Side-chain replacements in a minibinder against a PhoU domain-containing protein

The target was a PhoU domain-containing protein from a Planctomycetota bacterium.

Target sequence: MFDLFKSLLRRGAGADAGLLFTARAQIIDTLGQAQEVLAEAVAAIASGQPGEGLEQRARSADKASNKAERELRKILVEHLAFSQTDGPACLVMMSVGKDVERLVDECRNLADLAVALGADPLGKHRQDLAPLAQEVHDLLARTCKAFADNDEAEALSLVESEKPFIARCHELGDRIIADEGLGVRPAVLLSRSIHVLHRLRAHLANIASTVVFPVHRIDFAKRSYIEDARKELGIDP

Starting binder sequence: MTRKQQLFKEMQPLGIEAYKIYKALRAARRRNRRSGKPSRKDRREERRLLRAYRRVSAALNAVAKEYADQ

In silico complex, binder last:
């Protein structure tokens, strides 16, 4: 199994573990902020009762994540000035930083949609949407922990489970299309919410892939890459 | 838990500490640059933070060396 931290740290005097772990800790901090916003948005979707100030808190988190990504880039540029042999690690951290920023942006989008949906009568569609949203929140928590712990087996599980989740998103979308009694406004808001959950799930898989795949395979959850990783971890198909 | 997993868990709190000091150091450097003529107290605080960062980074590097050998 590719272990980015092991290969980087073995390269010797050019590596500065302090800067790399500093960048890593900033990513983890931003993921925690995403968890807070997503939890509120998910609760609002389930209850139909968005908390006061949810949109403002989500926008503040989004702005903070943009600033955090710029600071991450400065940390990584500083590191590369001392060691060009750490290029692959810096590329991975850049990729993670971008996915995390996108994740926070989508949490803001979901918060805006939760407010727009409000208490609207959605019937069984709210019963379908709310558990899917809760599952993404649970997956974000698992992704944070897998990244923080460098947990390769958990990260691989998170990559593997993306396709089944996407299939459920499509199934839900098809049910919305088939519901001829659904008004235009709720149909659009539900469809956009499902799409945001789909994008959130994709970003989580990309972040998890940086724990288990070599740099040229991150963000690309191909079946052959997953099978190679399973063999290297000793996990039966 | 494997030795590699144990060592990684040892590095985590050091990494969090390095991050906190780095943020404070960046803030202190920003203030001092904006000032143009920072006080002796302000320059001393920046140097203290830099020394603290270097100490935590050195401790982290020591654990990282053993991690890399696993």
């Amino acid at each position: 199994m590719f272990d980015l931290f092991k290969s980087l740290l073995r390269r010797g005097a050019g590596a500065d573990a302090g800067l790399l772990f500093t960048a890593r800790a900033q990513i983890i901090d931003t993921l925690g902020q995403a968890q807070e916003v997503l939890a509120e948005a998910v609760a609002a979707i389930a209850s139909g009762q968005p908390g006061e100030g949810l949109e403002q808190r989500a926008r503040s988190a989004d702005k903070a994540s943009n600033k955090a990504e710029r600071e991450l880039r400065k940390i990584l540029v500083e590191h590369l000035a001392f060691s060009q042999t750490d290029g692959p690690a810096c590329l991975v951290m850049m990729s993670v930083g971008k996915d995390v920023e996108r994740l926070v942006d989508e949490c803001r989008n979901l918060a805006d949609l939760a407010v727009a949906l409000g208490a609207d009568p959605l019937g069984k569609h709210r019963q379908d949407l709310a558990p899917l949203a809760q599952e993404v929140h649970d997956l974000l928590a698992r992704t944070c922990k897998a990244f923080a712990d460098n947990d390769e087996a958990e990260a691989l599980s998170l990559v593997e489970s993306e396709k089944p989740f996407i299939a459920r998103c499509h199934e839900l979308g098809d049910r919305i299309i088939a519901d001829e009694g659904l008004g235009v406004r709720p149909a659009v808001l539900l469809s956009r919410s499902i799409h945001v959950l789909h994008r959130l799930r994709a970003h989580l898989a990309n972040i998890a892939s940086t724990v288990v795949f070599p740099v040229h395979r991150i963000d690309f959850a191909k079946r052959s890459y997953i099978e190679d990783a399973r063999k290297e971890l000793g996990i039966d198909p | 838990m494997t030795r590699k997993q144990q060592l990684f868990k040892e590095m985590q709190p050091l990494g969090i500490e390095a991050y906190k000091i780095y943020k404070a150091l960046r803030a202190a450097r920003r203030r001092n640059r904006r000032s143009g003529k920072p006080s002796r107290k302000d320059r001393r605080e920046e140097r203290r933070l830099l020394r603290a960062y270097r100490r935590v980074s050195a401790a982290l590097n020591a654990v990282a060396k053993e991690y890399a050998d696993q």

All structures and effects on binding were computational predictions, and none was measured experimentally.

(1) The first mutant combined R26Q in binder helix 1 with N61L in helix 2 and scored below the starting design, which served as the initial baseline. The replacements removed a positive charge and exchanged a polar amide for a hydrophobic side chain. Neither design could be placed reliably on the target, so contacts did not explain the loss, and neither replacement could be blamed individually. The baseline was unchanged.

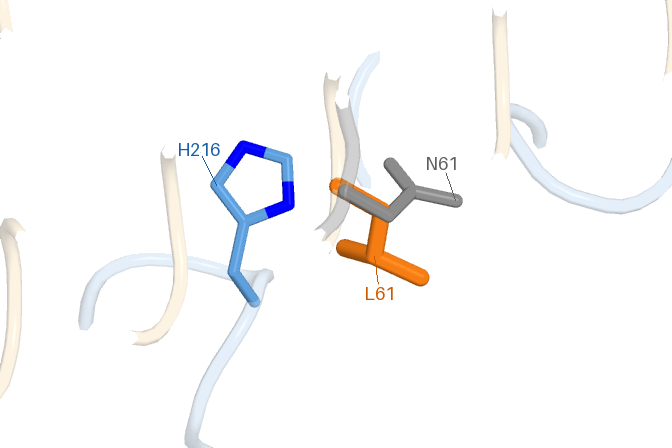
Binder replacement N61L with target H216, the old binder overlaid on the new pose; close-ups show the old side chain in gray, the new one in orange and target residues in blue. Dashes in these pictures mark polar contacts in a single prediction; the text counts only contacts that most of the models share.

(2) I16F, in binder helix 1, was predicted to be helpful. Whereas the baseline had no dependable binding mode, the mutant settled into one, with binder F16 resting against target A25 and I28. An aromatic ring reaches farther and offers a broader face than isoleucine, which probably let it cover this nonpolar patch of target helix. The mutant became the baseline.

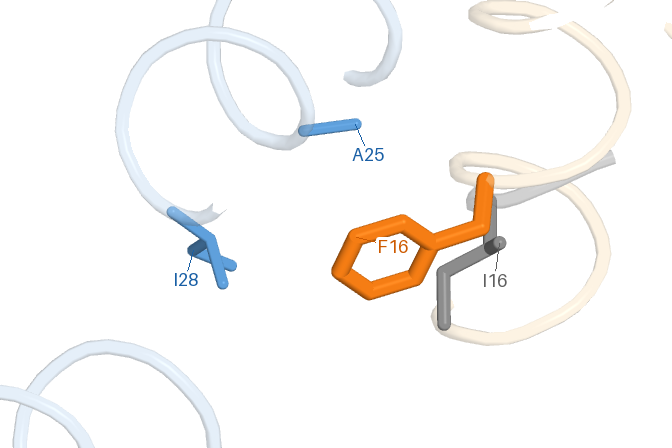
Binder replacement I16F with target A25 and I28.

(3) F8Y, in binder helix 1, produced a large predicted loss. In the baseline, binder F8 lay among target F5, F21, R24, D149 and N150; with tyrosine, the binder's placement became uncertain. The two side chains differ only by a hydroxyl, suggesting that the site lacked either room or a hydrogen-bond partner for a polar group at the tip of the ring. The replacement was discarded.

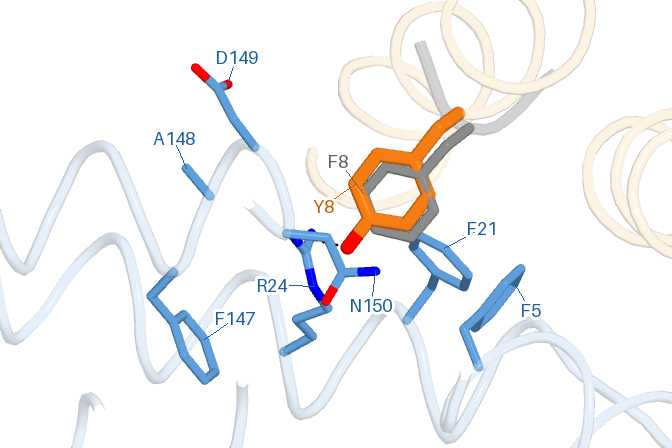
Binder replacement F8Y with target F5, F21, R24, F147, A148, D149 and N150.

(4) A mutant carrying F8P in binder helix 1 and A64G in helix 2 was predicted to bind much more weakly. It gave up the ring that met target F21 and its neighbors, along with the methyl group that touched target L9, and no reliable complex emerged. Proline and glycine also tend to destabilize helices, so both the fold and the interface may have suffered. The two effects could not be separated, and neither replacement was kept.

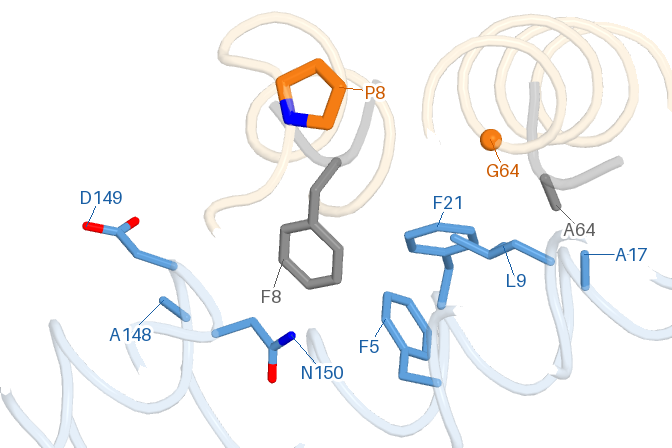
Binder replacements F8P and A64G with target F5, L9, A17, F21, A148, D149 and N150.

(5) With F8D in binder helix 1, predicted affinity was far lower than for the baseline. The binder no longer had a well-defined position on the target. Although target R24 offered a possible opposite charge, a short carboxylate presumably could not stand in for a ring against target F5 and F21, and it may have been repelled by target D149. The baseline was retained.

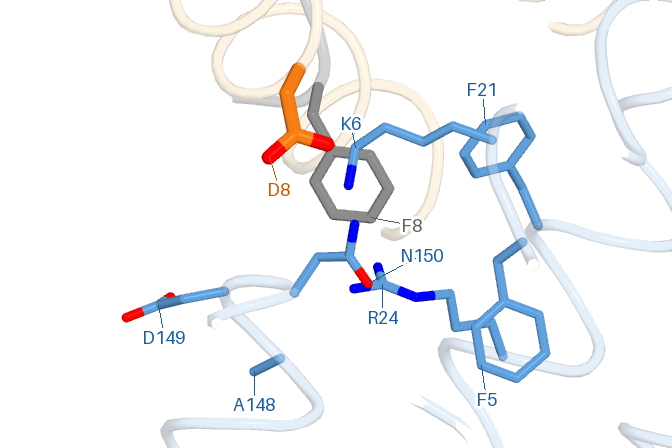
Binder replacement F8D with target F5, K6, F21, R24, A148, D149 and N150.

(6) Y53T, in binder helix 2, was predicted to be very harmful. Binder Y53 had formed hydrogen bonds to target T22 and to the backbone of target G18 and L19, whereas the mutant could not be positioned with confidence. Threonine also carries a hydroxyl but holds it close to its own backbone, probably too far away to reach those partners. The replacement was dropped.

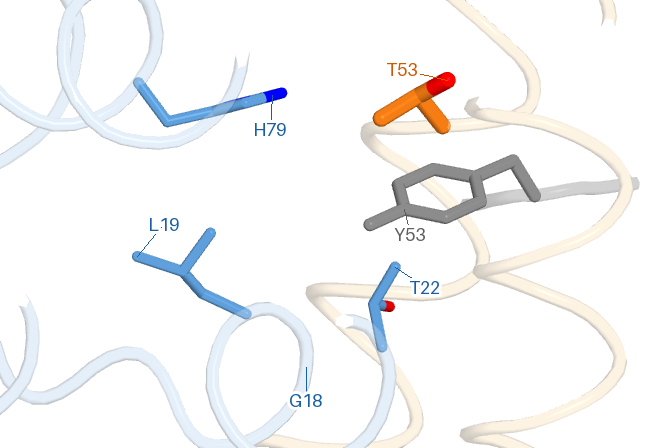
Binder replacement Y53T with target G18, L19, T22 and H79.

(7) Together, F16A in binder helix 1 and L60K in helix 2 scored far below the baseline. Binder F16 had covered target A25 and I28, and binder L60 had leaned on target A17 and F21; the mutant showed no trustworthy binding mode. Shrinking one hydrophobic side chain and putting a charge in place of the other could each have weakened this nonpolar interface, but their shares were unknown. Neither was carried forward.

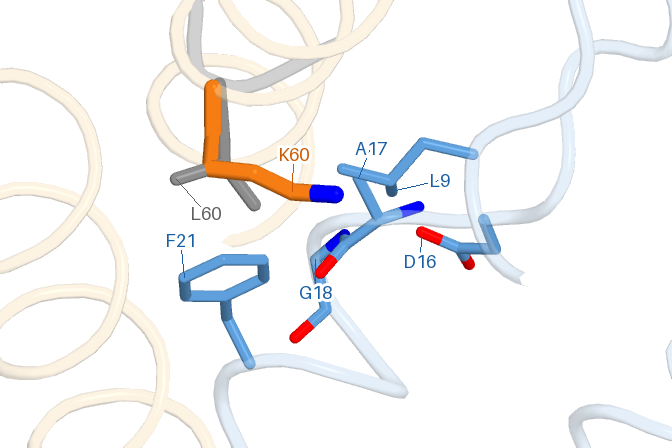
Binder replacement L60K with target L9, D16, A17, G18 and F21, the mutant overlaid on the earlier design's pose.

(8) L60Y alone, in binder helix 2, gave a large predicted loss. Leucine had fitted against target A17 and F21, but with tyrosine the arrangement of the two chains was unresolved. A long, rigid ring ending in a hydroxyl was plausibly too bulky or too polar for a space that accepted a compact aliphatic side chain. The baseline stood.

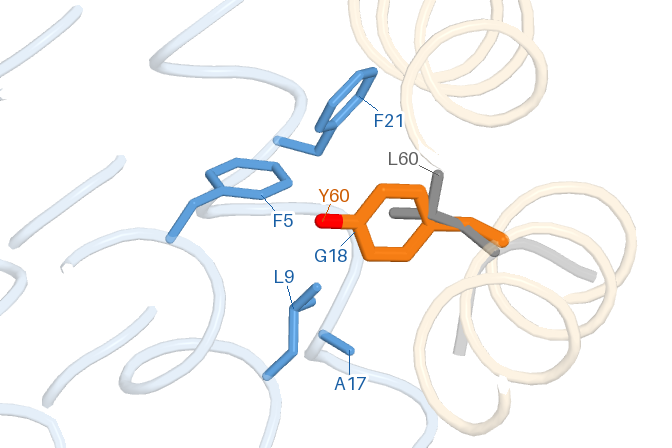
Binder replacement L60Y with target F5, L9, A17, G18 and F21.

(9) Q70P, at the binder's C-terminus, was predicted to be harmless, scoring about level with the baseline. Binder Q70 had only grazed target K6, and the proline made no consistent contact with the target. This loop residue apparently contributed little to the interface, and proline there had no following helix to disrupt. As it offered no gain, the replacement was not adopted.

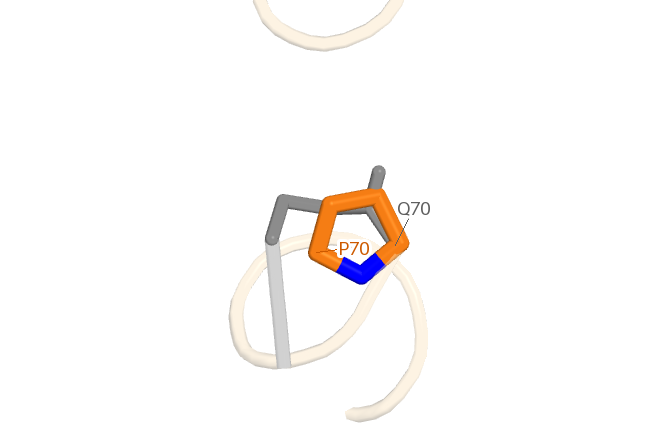
Binder replacement Q70P, with no target residue near enough to be drawn.

(10) The S57R mutant, altered in binder helix 2, was predicted to bind more weakly. Binder S57 had made slight contact with target G18, and the mutant's position on the target was uncertain. Because glycine has no side chain, another helix can approach it closely, and a long, charged arginine may have obstructed that approach. Serine was retained.

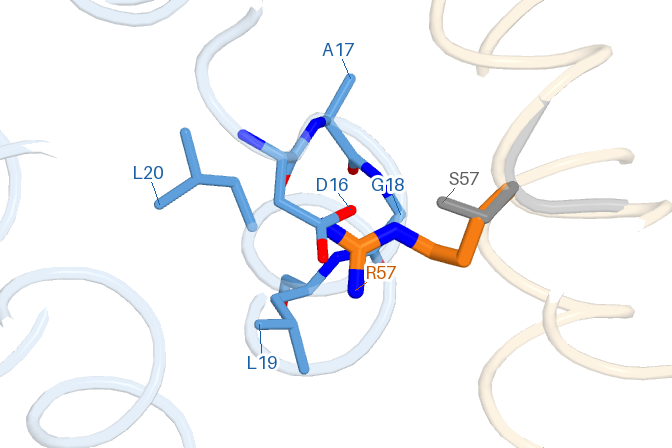
Binder replacement S57R with target D16, A17, G18, L19 and L20, the mutant overlaid on the earlier design's pose.

(11) Y19L, in binder helix 1, produced a large predicted gain. The tyrosine had lain across target T22, A25, Q26 and D29 and hydrogen-bonded to D29. Leucine kept the contacts with target T22, A25 and Q26 but no longer reached D29, and binder M11 lost its contact with target L9. These losses did not by themselves explain the gain. Possibly the smaller side chain seated the helix more comfortably, outweighing a hydrogen bond that water could also supply. The mutant, containing I16F and Y19L, became the baseline.

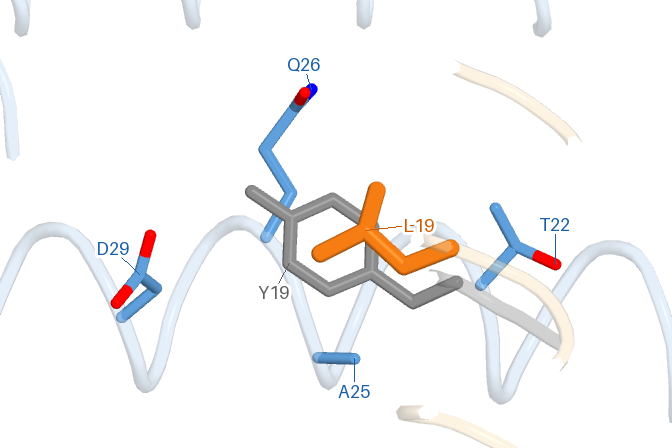
Binder replacement Y19L with target T22, A25, Q26 and D29.

(12) With F8W in binder helix 1 and L60I in helix 2, predicted affinity was higher. Binder W8 preserved the contacts with target F21, R24, D149 and N150, lost that with F5, and added a hydrogen bond to the backbone of target A148, an interaction open to the indole NH but not to phenylalanine. Binder I60 touched target A17, G18 and F21, as leucine had in the baseline. Elsewhere, binder Y53 lost its hydrogen bond to the backbone of target G18, and binder Y67 parted from target F5. The new hydrogen bond was a plausible contributor, but neither replacement was tried alone, so the gain belonged to the pair. Both entered the baseline.

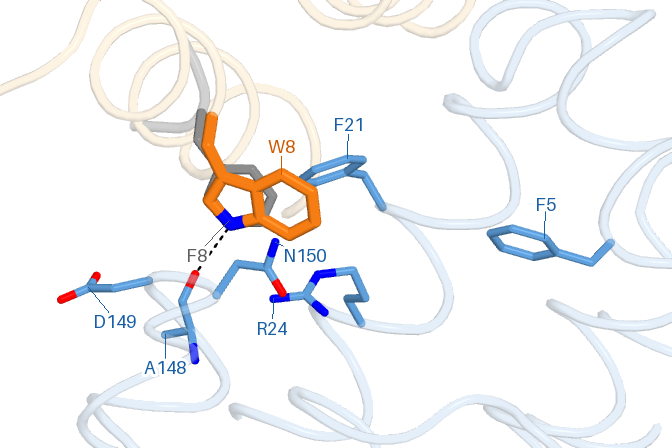
Binder replacement F8W with target F5, F21, R24, A148, D149 and N150.

(13) K23N, in binder helix 1, scored far below the baseline. Binder K23 had hydrogen-bonded to target Q26, whereas asparagine found no stable partner, probably because it was too short to span the gap. In addition, binder K4 now lay near target K6, bringing positive charges together. Both changes may have contributed to the loss, and lysine was kept.

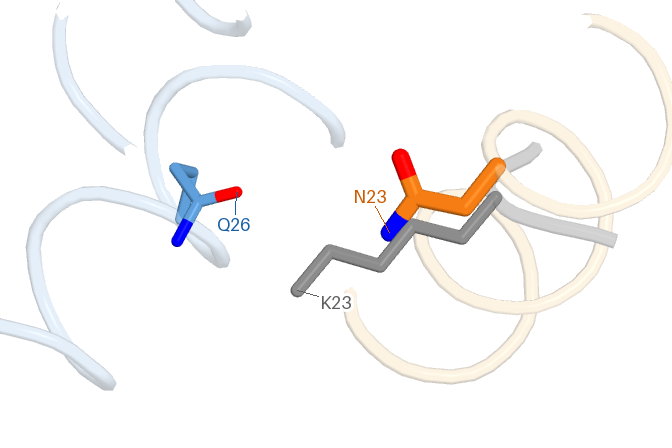
Binder replacement K23N with target Q26.

(14) W8T, in binder helix 1, was predicted to be strongly harmful. Threonine touched only target F5 and D149, giving up the contacts with target F21, R24 and N150 and the backbone hydrogen bond to A148, and the binder shifted on the target. This suggested that a large ring at this position helped to fix the orientation of the whole binder. The mutant was rejected.

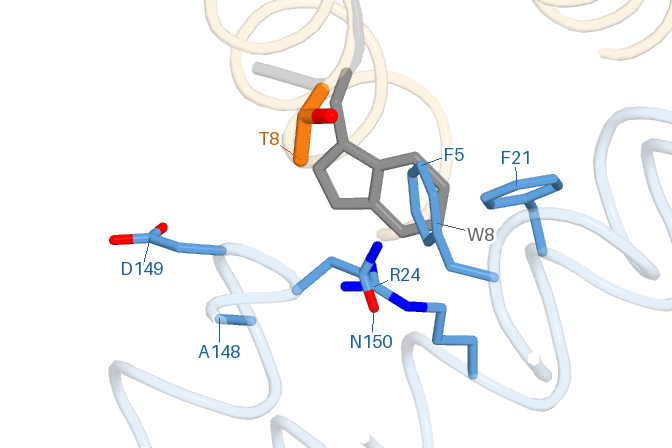
Binder replacement W8T with target F5, F21, R24, A148, D149 and N150.

(15) Q12F, in binder helix 1, lowered predicted affinity. Glutamine had rested against target A148; phenylalanine maintained that contact and also reached target I28, so the contacts did not account for the loss. The ring may have crowded a region already occupied by binder W8 and F16, each a helical turn away. The baseline was unchanged.

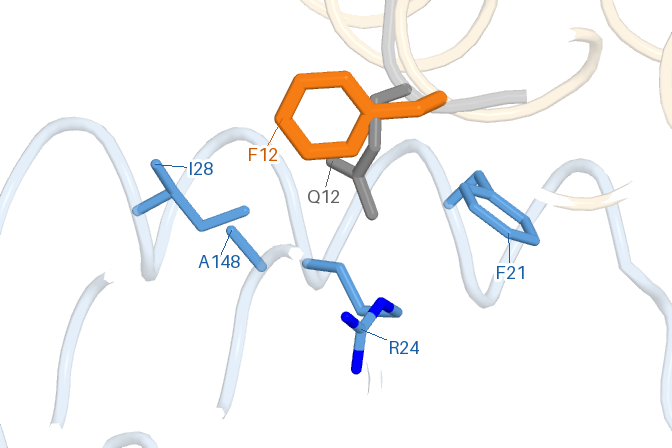
Binder replacement Q12F with target F21, R24, I28 and A148.

(16) G15T, in binder helix 1, resulted in a predicted loss. Glycine had lightly brushed target F21, T22 and A25, whereas threonine pressed against F21 alone. Binder Y22 gained a contact with target L19, and binder Y53 recovered its hydrogen bond to the backbone of target G18, yet these additions brought no net benefit. A branched side chain may have interfered with the close approach of the helices. Glycine was retained.

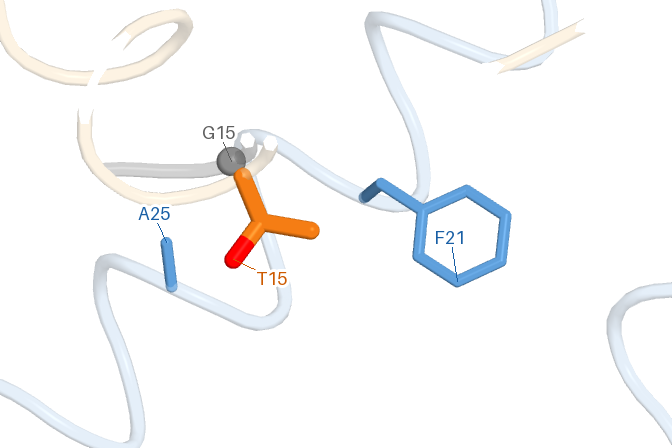
Binder replacement G15T with target F21 and A25.

The best design overall was mutant 12, which carried F8W, I16F, Y19L and L60I. It scored far above the starting design, and its interface was modeled with confidence.

Final binder sequence: MTRKQQLWKEMQPLGFEALKIYKALRAARRRNRRSGKPSRKDRREERRLLRAYRRVSAAINAVAKEYADQ

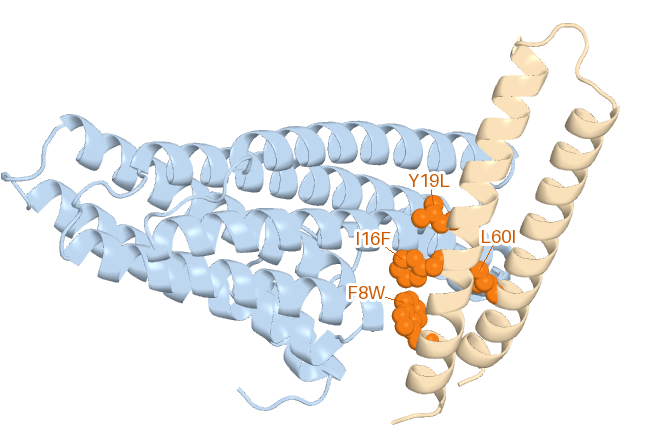
The whole final complex, with the target in pale blue, the binder in pale orange and side chains that differ from the start as orange spheres.

The predictions favored a binder with a hydrophobic face laid along the target helix running through A17, F21, A25 and I28. Binder position 8 called for a large ring without a hydroxyl at its tip: phenylalanine served, and tryptophan, present in the best design, also hydrogen-bonded to the backbone of target A148. Binder position 16 favored phenylalanine against target A25 and I28, position 19 strongly favored leucine over tyrosine, and position 60 suited leucine or isoleucine against target A17, G18 and F21. Binder M11, never varied, also lay against target F21.

Around this core, the predictions favored polar side chains long enough to reach their partners, namely binder K23 for target Q26 and binder Y53 for target T22. The final model also joined binder Y22 to target E78 and binder N61 to the backbone of target A17 and G18 through hydrogen bonds, and binder R26 to target E71 through a salt bridge, although none of these was tested separately.

The predictions disfavored tyrosine, aspartate or threonine at binder position 8, tyrosine at 60, shorter side chains at 23 and 53, and added bulk at 12, 15 and 57. Overall, they favored side chains matched to the size and polarity of each site over those that merely touched more of the target.